Student: How does a binder grip a surface where greasy side chains lie among acidic and polar loops? That is the problem at this site on a cohesin domain-containing protein from Burkholderiales.

The target is: MPAAAPAPMPVAAPAAAVAAGGAASVAAAPRKLPLGVQGVAPAGVTVRVKGIELGGDATVLDVSISFANRITNSTMLALADTFLEDEGGARLHIKRPADNRDITIREGDTLDGQLVFLGSVAPTARKLRLVFNDGNEGDNIVAPGLVMELPLS

The starting design, a helical minibinder, is: SVDEIKKRVFESLKRIVLELHDKPEPIIQAALFKERMEIDEARARGEIGEKDYRFLLKQLENARKLLEKLRRQSQ

Here is the predicted structure of the unmutated complex.
């Protein structure tokens, strides 16, 4: 929190200097964890999360995503709200790539790459929920919903 | 063929979702109704079986719910 002239006191804290300091120190040293989590949406999407990088400005997932259902030529994995969520309900929303804003995956293709989420994961978090197309059915062929649990410890 | 009908419906639903979510509700409902009629007619003509009919109606409902969500997100 705070900024003022710092007000009275207590200001304290302001902690200004103080309480804030802790968060900064955590962010200064990004942490990489291997993961081996797979999720499947009935619409024909498979997501494998191979690792996570816990940075101060961004949280990055290494993923391999494939799509096949023999019906449509593409689907959109992040058309609706897509985020990482911790146990307390704090959400880091996906940073939408300029060249593929909705994370469109073509039939028969595999996307190997990274998904970037805006912000940092609290250092006390022990697991995250990765949520694609929040609230959508998994068999929605236009924009399938999928929830995956990512253990951090 | 059944596969061609399914592909046409799914491509139509993608267009409806992507192009109409910011249009007035009656335009959206007209597009969804037209698609529902075409699915019903395909079933009545025997061009699709009962399992495929129910699946396509499920996708129509999925698209309707998605449209509602996208409209709320743009509010």
């Amino acid at each position: 929190m705070p900024a003022a002239a710092p007000a009275p006191m207590p200001v304290a804290a302001p902690a200004a200097a103080v309480a804030a300091g802790g968060a900064a120190s955590v962010a200064a040293a990004p942490r990489k964890l291997p993961l081996g989590v797979q999720g499947v949406a009935p619409a024909g999407v498979t997501v494998r999360v191979k690792g996570i990088e816990l940075g101060g400005d961004a949280t990055v997932l290494d993923v391999s995503i494939s799509f096949a259902n023999r019906i449509t030529n593409s689907t959109m994995l992040a058309l609706a709200d897509t985020f990482l969520e911790d146990e307390g309900g704090a959400r880091l929303h996906i940073k939408r790539p300029a060249d593929n804003r909705d994370i469109t995956i073509r039939e028969g293709d595999t996307l190997d790459g990274q998904l970037v989420f805006l912000g940092s994961v609290a250092p006390t978090a022990r697991k995250l929920r990765l949520v694609f197309n929040d609230g959508n059915e998994g068999d929605n062929i236009v924009a399938p919903g999928l929830v995956m649990e990512l253990p951090l410890s | 063929s059944v596969d061609e009908i399914k592909k046409r419906v799914f491509e139509s639903l993608k267009r409806i979702v992507l192009e109409l979510h910011d249009k007035p509700e009656p335009i959206i409902q007209a597009a969804l109704f037209k698609e529902r009629m075409e699915i019903d007619e395909a079933r009545a003509r025997g061009e699709i079986g009962e399992k495929d009919y129910r699946f396509l109606l499920k996708q129509l409902e999925n698209a309707r719910k998605l449209l509602e969500k996208l409209r709320r997100q743009s509010q």

Tutor: It needs both nonpolar contact and well-placed hydrogen bonds. Every structure here, and every gain, loss or tie, is computed rather than measured.

Student: Binder K69, on helix 3, hydrogen-bonds to target N136 and the D134 backbone. Which direction does binding move with K69->R?

Tutor: Upward, in the prediction, so this becomes the working design. R69 keeps the backbone bond and trades the N136 bond for contact with D134 and G135. Its broad guanidinium may suit the loop in this setting.

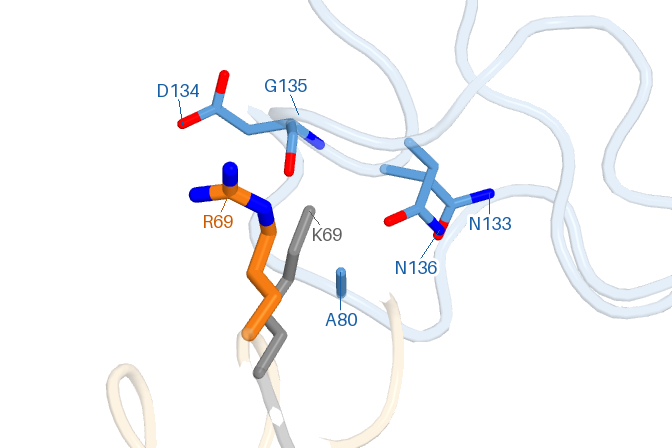
Binder K69->R near target D134, G135 and N136, with the old side chain gray, the new orange and the target blue. Dashes in these pictures mark polar contacts in a single prediction; the text follows the consensus of the predictions, so the two can differ.

Student: Binder R69 holds that loop, and Q73 touches target A80 and hydrogen-bonds to D81. Do R69->L and Q73->N reduce affinity?

Tutor: Yes, predicted affinity decreases. L69 rests against target G135, and the binder's shorter N73 hardly reaches D81. Both lose their hydrogen bonds, so either could be responsible.

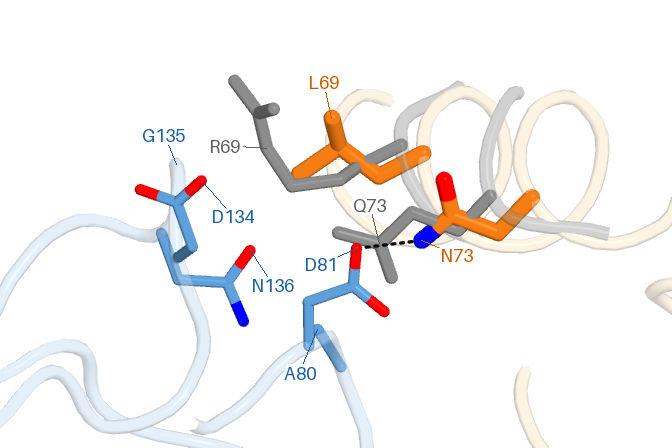
Binder R69->L and Q73->N near target D81, D134 and G135.

Student: Binder L13, on helix 1, grazes target V142, while L66 skims L79, A80, V142 and nearby residues. Would L13->V with L66->V compromise the hold?

Tutor: Yes, severely, as modelled. V13 still grazes V142, but V66 reaches less of the target, and binder L70 and Q73 lose A80. Shorter, beta-branched side chains may fill space and support helices less well.

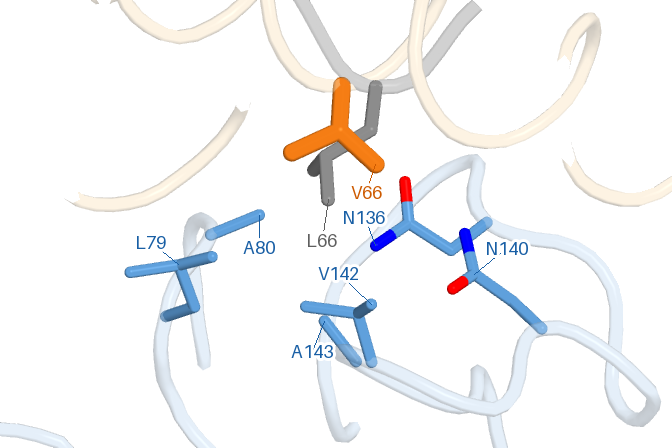
Binder L66->V near target L79, A80 and V142.

Student: Binder E11 brushes target N73, V17 brushes L79, and Q73 bonds to D81. Do E11->N, V17->Y and Q73->A improve on the working design?

Tutor: No, predicted binding declines sharply. Y17 settles against target L79 and V142, but N11 and A73 make no lasting contact. Lost polar contacts or the ring's bulk could be the cost.

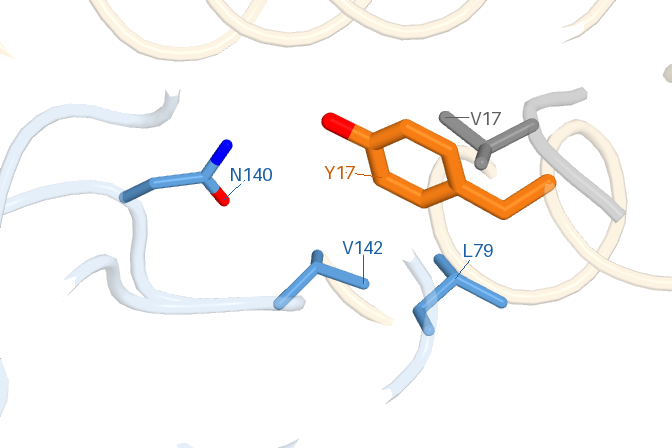
Binder V17->Y near target L79, N140 and V142.

Student: Binder V17 and L66 both lightly touch target L79. True or false: V17->F with L66->H costs binding.

Tutor: True, a large computed loss. F17 meets target L79 and V142, and H66 hydrogen-bonds to N136, but binder L70 loses L79 and Q73 loses A80. The rings may crowd this patch.

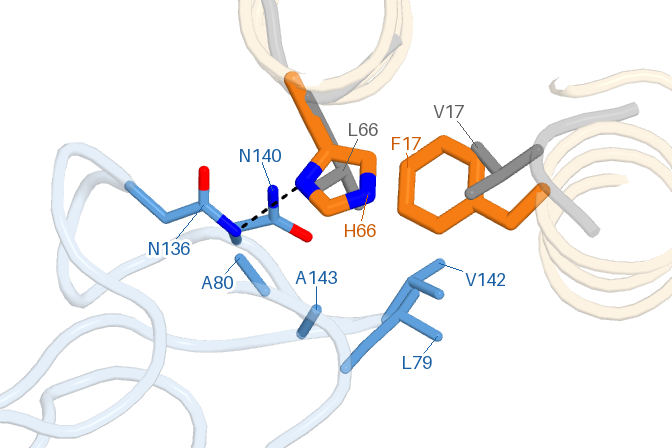
Binder L66->H and V17->F near target L79, N136 and V142.

Student: Binder K58 forms a salt bridge with target D139, and R69 bonds to the D134 backbone. Would K58->Y with R69->M make binding worse or better?

Tutor: Worse, by prediction. Y58 hydrogen-bonds to D139, though binder N62 stops doing so, and M69 only leans on target G135. Removing positive charges beside an acidic loop probably hurts.

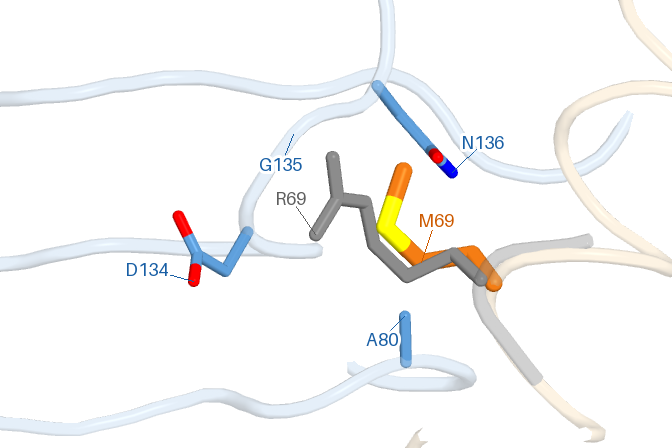
Binder R69->M near target D134, G135 and N136.

Student: Binder Q73 bonds to both backbone and side chain of target D81. Which way does binding move with Q73->E?

Tutor: Nowhere; the estimate stays flat, and Q73 stays. E73 keeps the backbone bond and the A80 contact but brings like charge near D81, apparently at little cost.

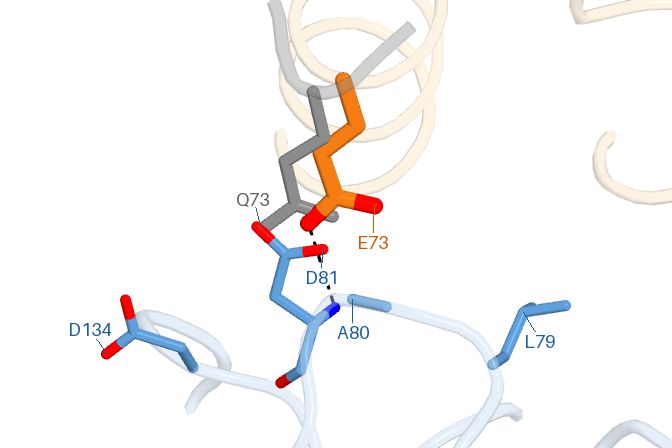
Binder Q73->E near target A80 and D81.

Student: Binder K58 pairs with target D139, and L70 lies against L79 and A80. Do K58->R and L70->M reduce affinity?

Tutor: Yes, modelled affinity falls. R58 keeps the salt bridge, but M70 loses A80, as does binder Q73. A looser fit there is plausible, though neither substitution is isolated.

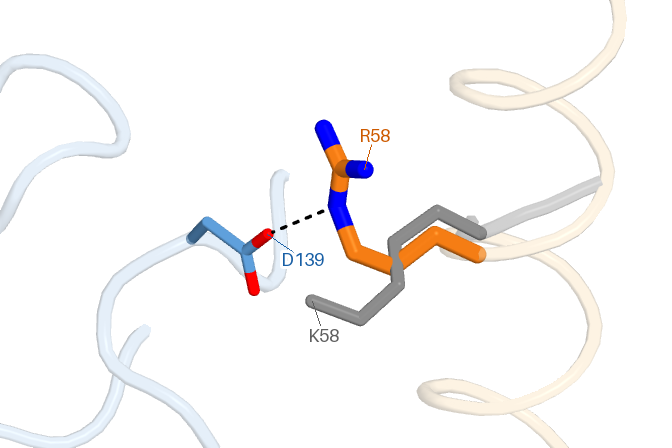
Binder K58->R near target D139.

Student: Binder H21 has no stable target contact, while N62 bonds to target D139 and touches N140. Would H21->R with N62->Y compromise the hold?

Tutor: Unlikely; the predicted hold tightens, and both enter the working design. Y62 spreads across target E137, D139 and N140 while still bonding to D139, and R21 grazes L79. The ring's added coverage may help, but the credit cannot be divided.

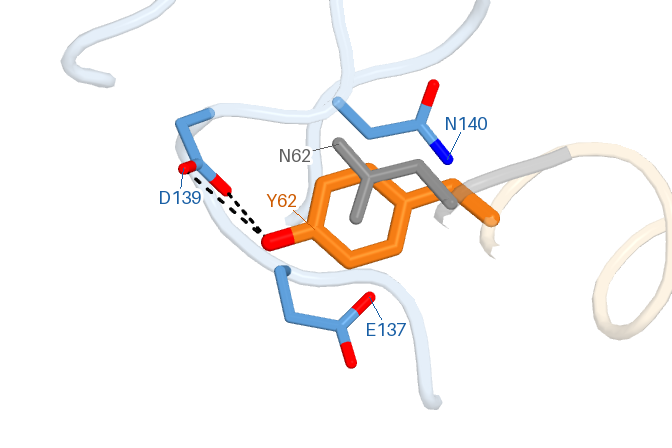
Binder N62->Y near target E137, D139 and N140.

Student: Binder R69 now bonds to target N136 and the G135 backbone. Does R69->K improve binding?

Tutor: No, computed binding is on a par, so R69 remains. K69 bonds to N136 and the D134 backbone. In this design, either basic residue seems to serve.

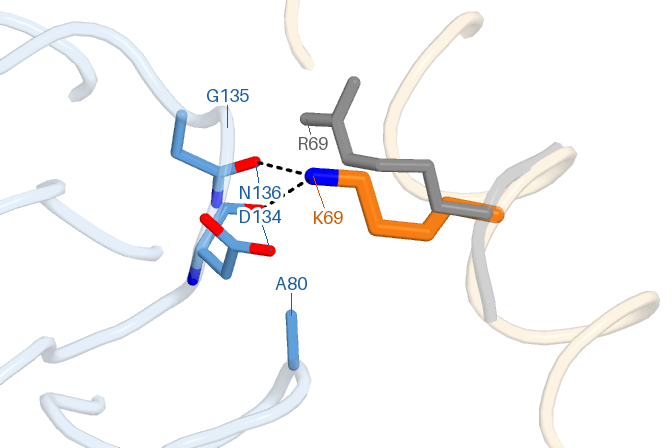
Binder R69->K near target D134, G135 and N136.

Student: Binder F55 lies against target I71 and I141. True or false: F55->R costs binding.

Tutor: False; predicted binding is retained, without a gain to carry forward. R55 only brushes I71. The contacts don't explain the tolerance, though binder F10 also covers both isoleucines.

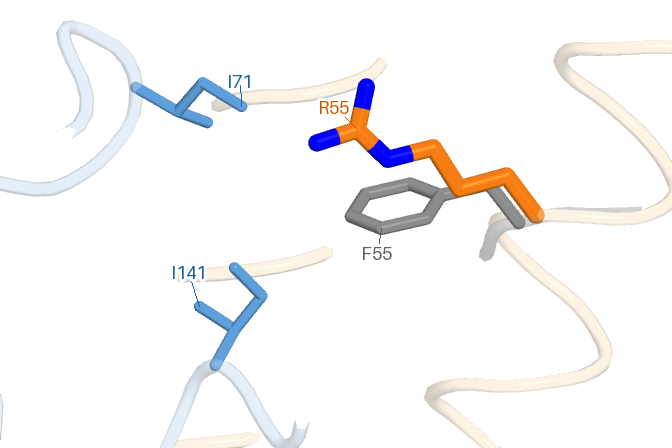
Binder F55->R near target I71 and I141.

Student: Binder A63 makes no lasting target contact, and Q73 bonds to target D81. Would A63->T with Q73->E be worse or better?

Tutor: Neither, as modelled, so neither is kept. T63 stays clear of the target, and E73 gives up the D81 bonds while adding like charge. Those bonds may contribute little.

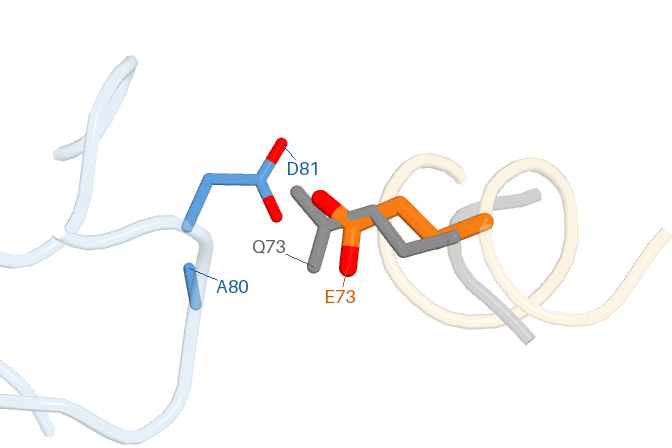
Binder Q73->E near target A80 and D81.

Student: Binder F10 touches target I71, T72 and I141; K14 bonds to target N73 and S74; L70 covers L79 and A80. Where does binding go with F10->Y, K14->T and L70->Y?

Tutor: Downward, the prediction says. Y10 gains bonds to target S74 but leaves I71, T14 loses lysine's bonds, and Y70 has no steady partner. The new bonds probably cannot repay those losses.

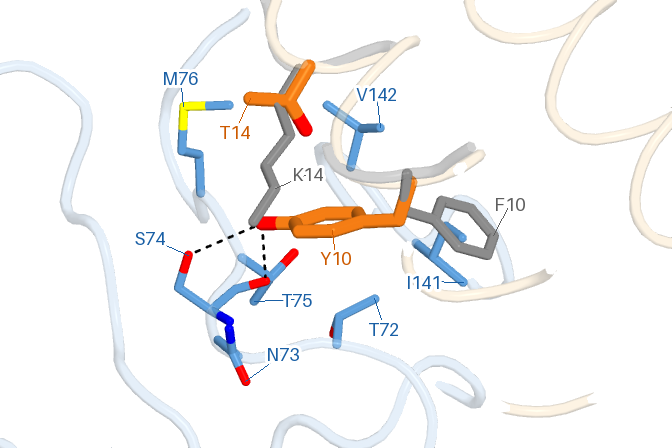
Binder F10->Y and K14->T near target T72, N73, S74 and I141.

Student: Binder K6 grazes target I71, E11 grazes target N73, and Y62 covers the D139 loop. Do K6->A, E11->L and Y62->W reduce affinity?

Tutor: Yes, predicted affinity drops steeply. The binder's placement becomes too uncertain to read contacts from, so the cause is unresolved.

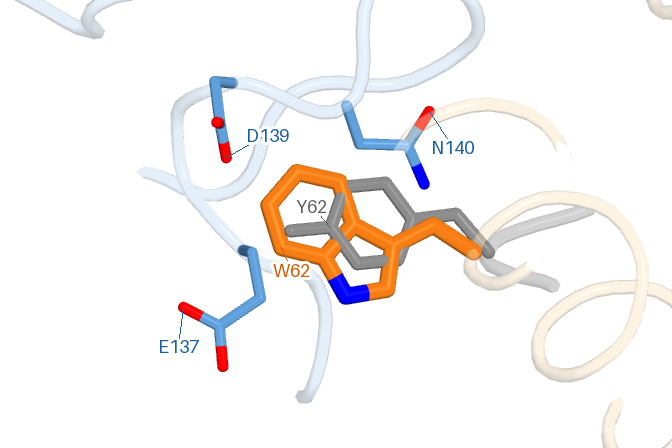
Binder Y62->W near target E137, D139 and N140.

Student: Binder Y62 bonds to target D139, and Q73 to D81. Would Y62->N with Q73->R compromise the hold?

Tutor: Yes, the modelled hold weakens. R73 forms a salt bridge with D81, while N62 keeps the D139 bond but covers less of the loop. That fits a useful role for tyrosine without proving it.

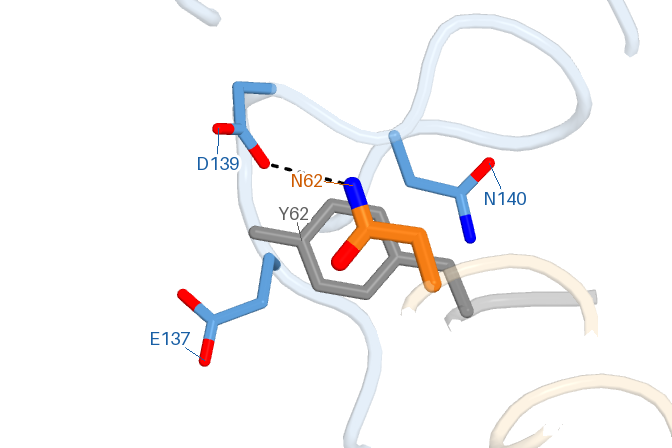
Binder Y62->N near target E137, D139 and N140.

Student: With binder Y62 in place and Q73 bonded to target D81, does Q73->E alone improve binding?

Tutor: No, predicted binding is level, and Q73 stays. E73 sits near D81 without hydrogen bonds. Near the helix end, solvent may soften the repulsion.

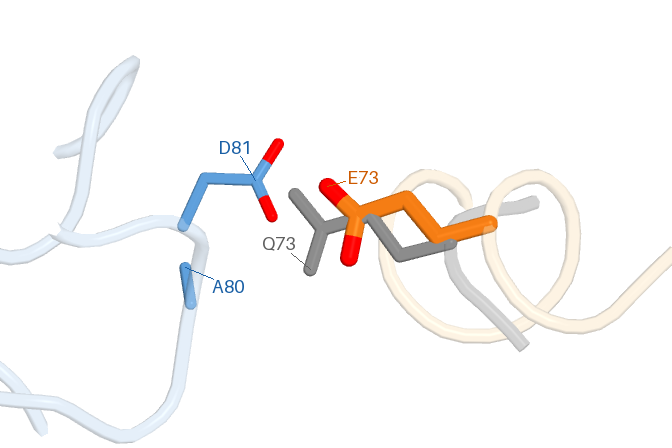
Binder Q73->E near target A80 and D81.

Student: Binder L20 has no settled target contact, and R69 bonds to target G135 and N136. True or false: L20->H with R69->K costs binding.

Tutor: False; computed binding holds, and the working design stands. H20 stays off the target, and K69 bonds to D134 and N136. Binder R21 gains a salt bridge with target D102 but also nears R101, perhaps cancelling the benefit.

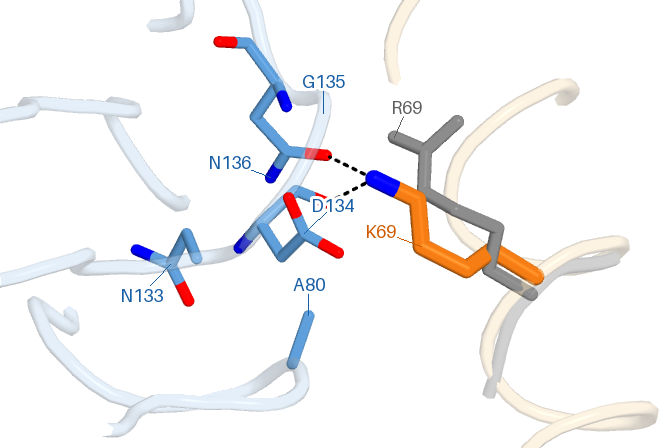
Binder R69->K near target D134, G135 and N136.

Student: Binder F10 touches target I71, T72 and I141, V17 skims L79 and V142, and R69 holds G135 and N136. Would F10->I, V17->I and R69->K be worse or better?

Tutor: Better, by prediction, and all are kept. The isoleucines retain their predecessors' partners, and K69 bonds to D134 and N136. Binder E11 and K14 gain bonds to target T72, while K14 loses target N73. Since R69->K alone is neutral, one or both isoleucines may improve the fit.

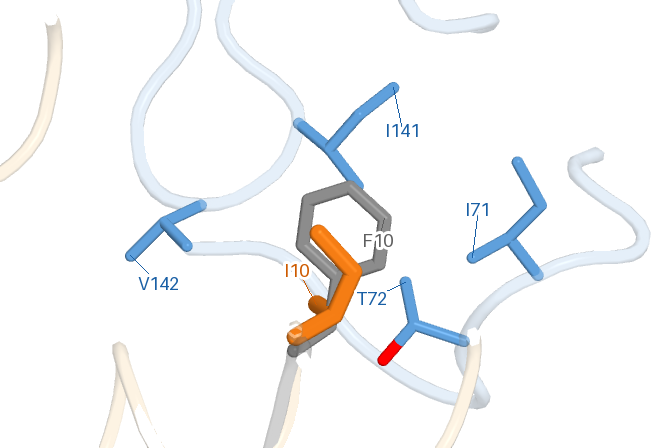
Binder F10->I near target I71, T72 and I141.

Student: Which design is best overall?

Tutor: That one, with F10->I, V17->I, H21->R and N62->Y relative to the start. It is predicted to bind far better, with a confidently modelled interface.

Its sequence is: SVDEIKKRVIESLKRIILELRDKPEPIIQAALFKERMEIDEARARGEIGEKDYRFLLKQLEYARKLLEKLRRQSQ

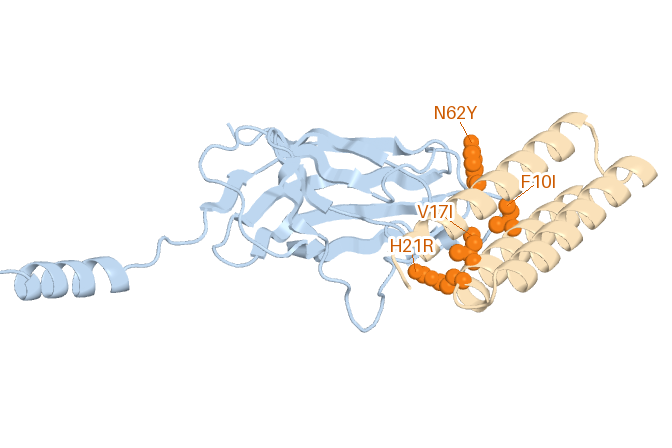
The final complex, with the target pale blue, the binder pale orange and side chains that differ from the start as orange spheres.

Student: So what does this target want from a binder?

Tutor: The predictions favor nonpolar cover: binder I10 over target I71 and I141, L18 on M76, and L70 over L79 and A80, with modest aliphatic residues nearby at 17 and 66. Around target T72 and S74, they favor hydrogen bonding from binder E11 and K14.

Along the target's acidic loop, the favored design offers a positive charge at 58, backbone bonds from Q59, tyrosine at 62, and lysine or arginine at 69. Binder position 55 tolerates arginine, and 73 tolerates glutamate.

The predictions discourage rings at 17, uncharged residues at 69, shortening K14, and replacing L66 or L70, though each warning comes from combined substitutions.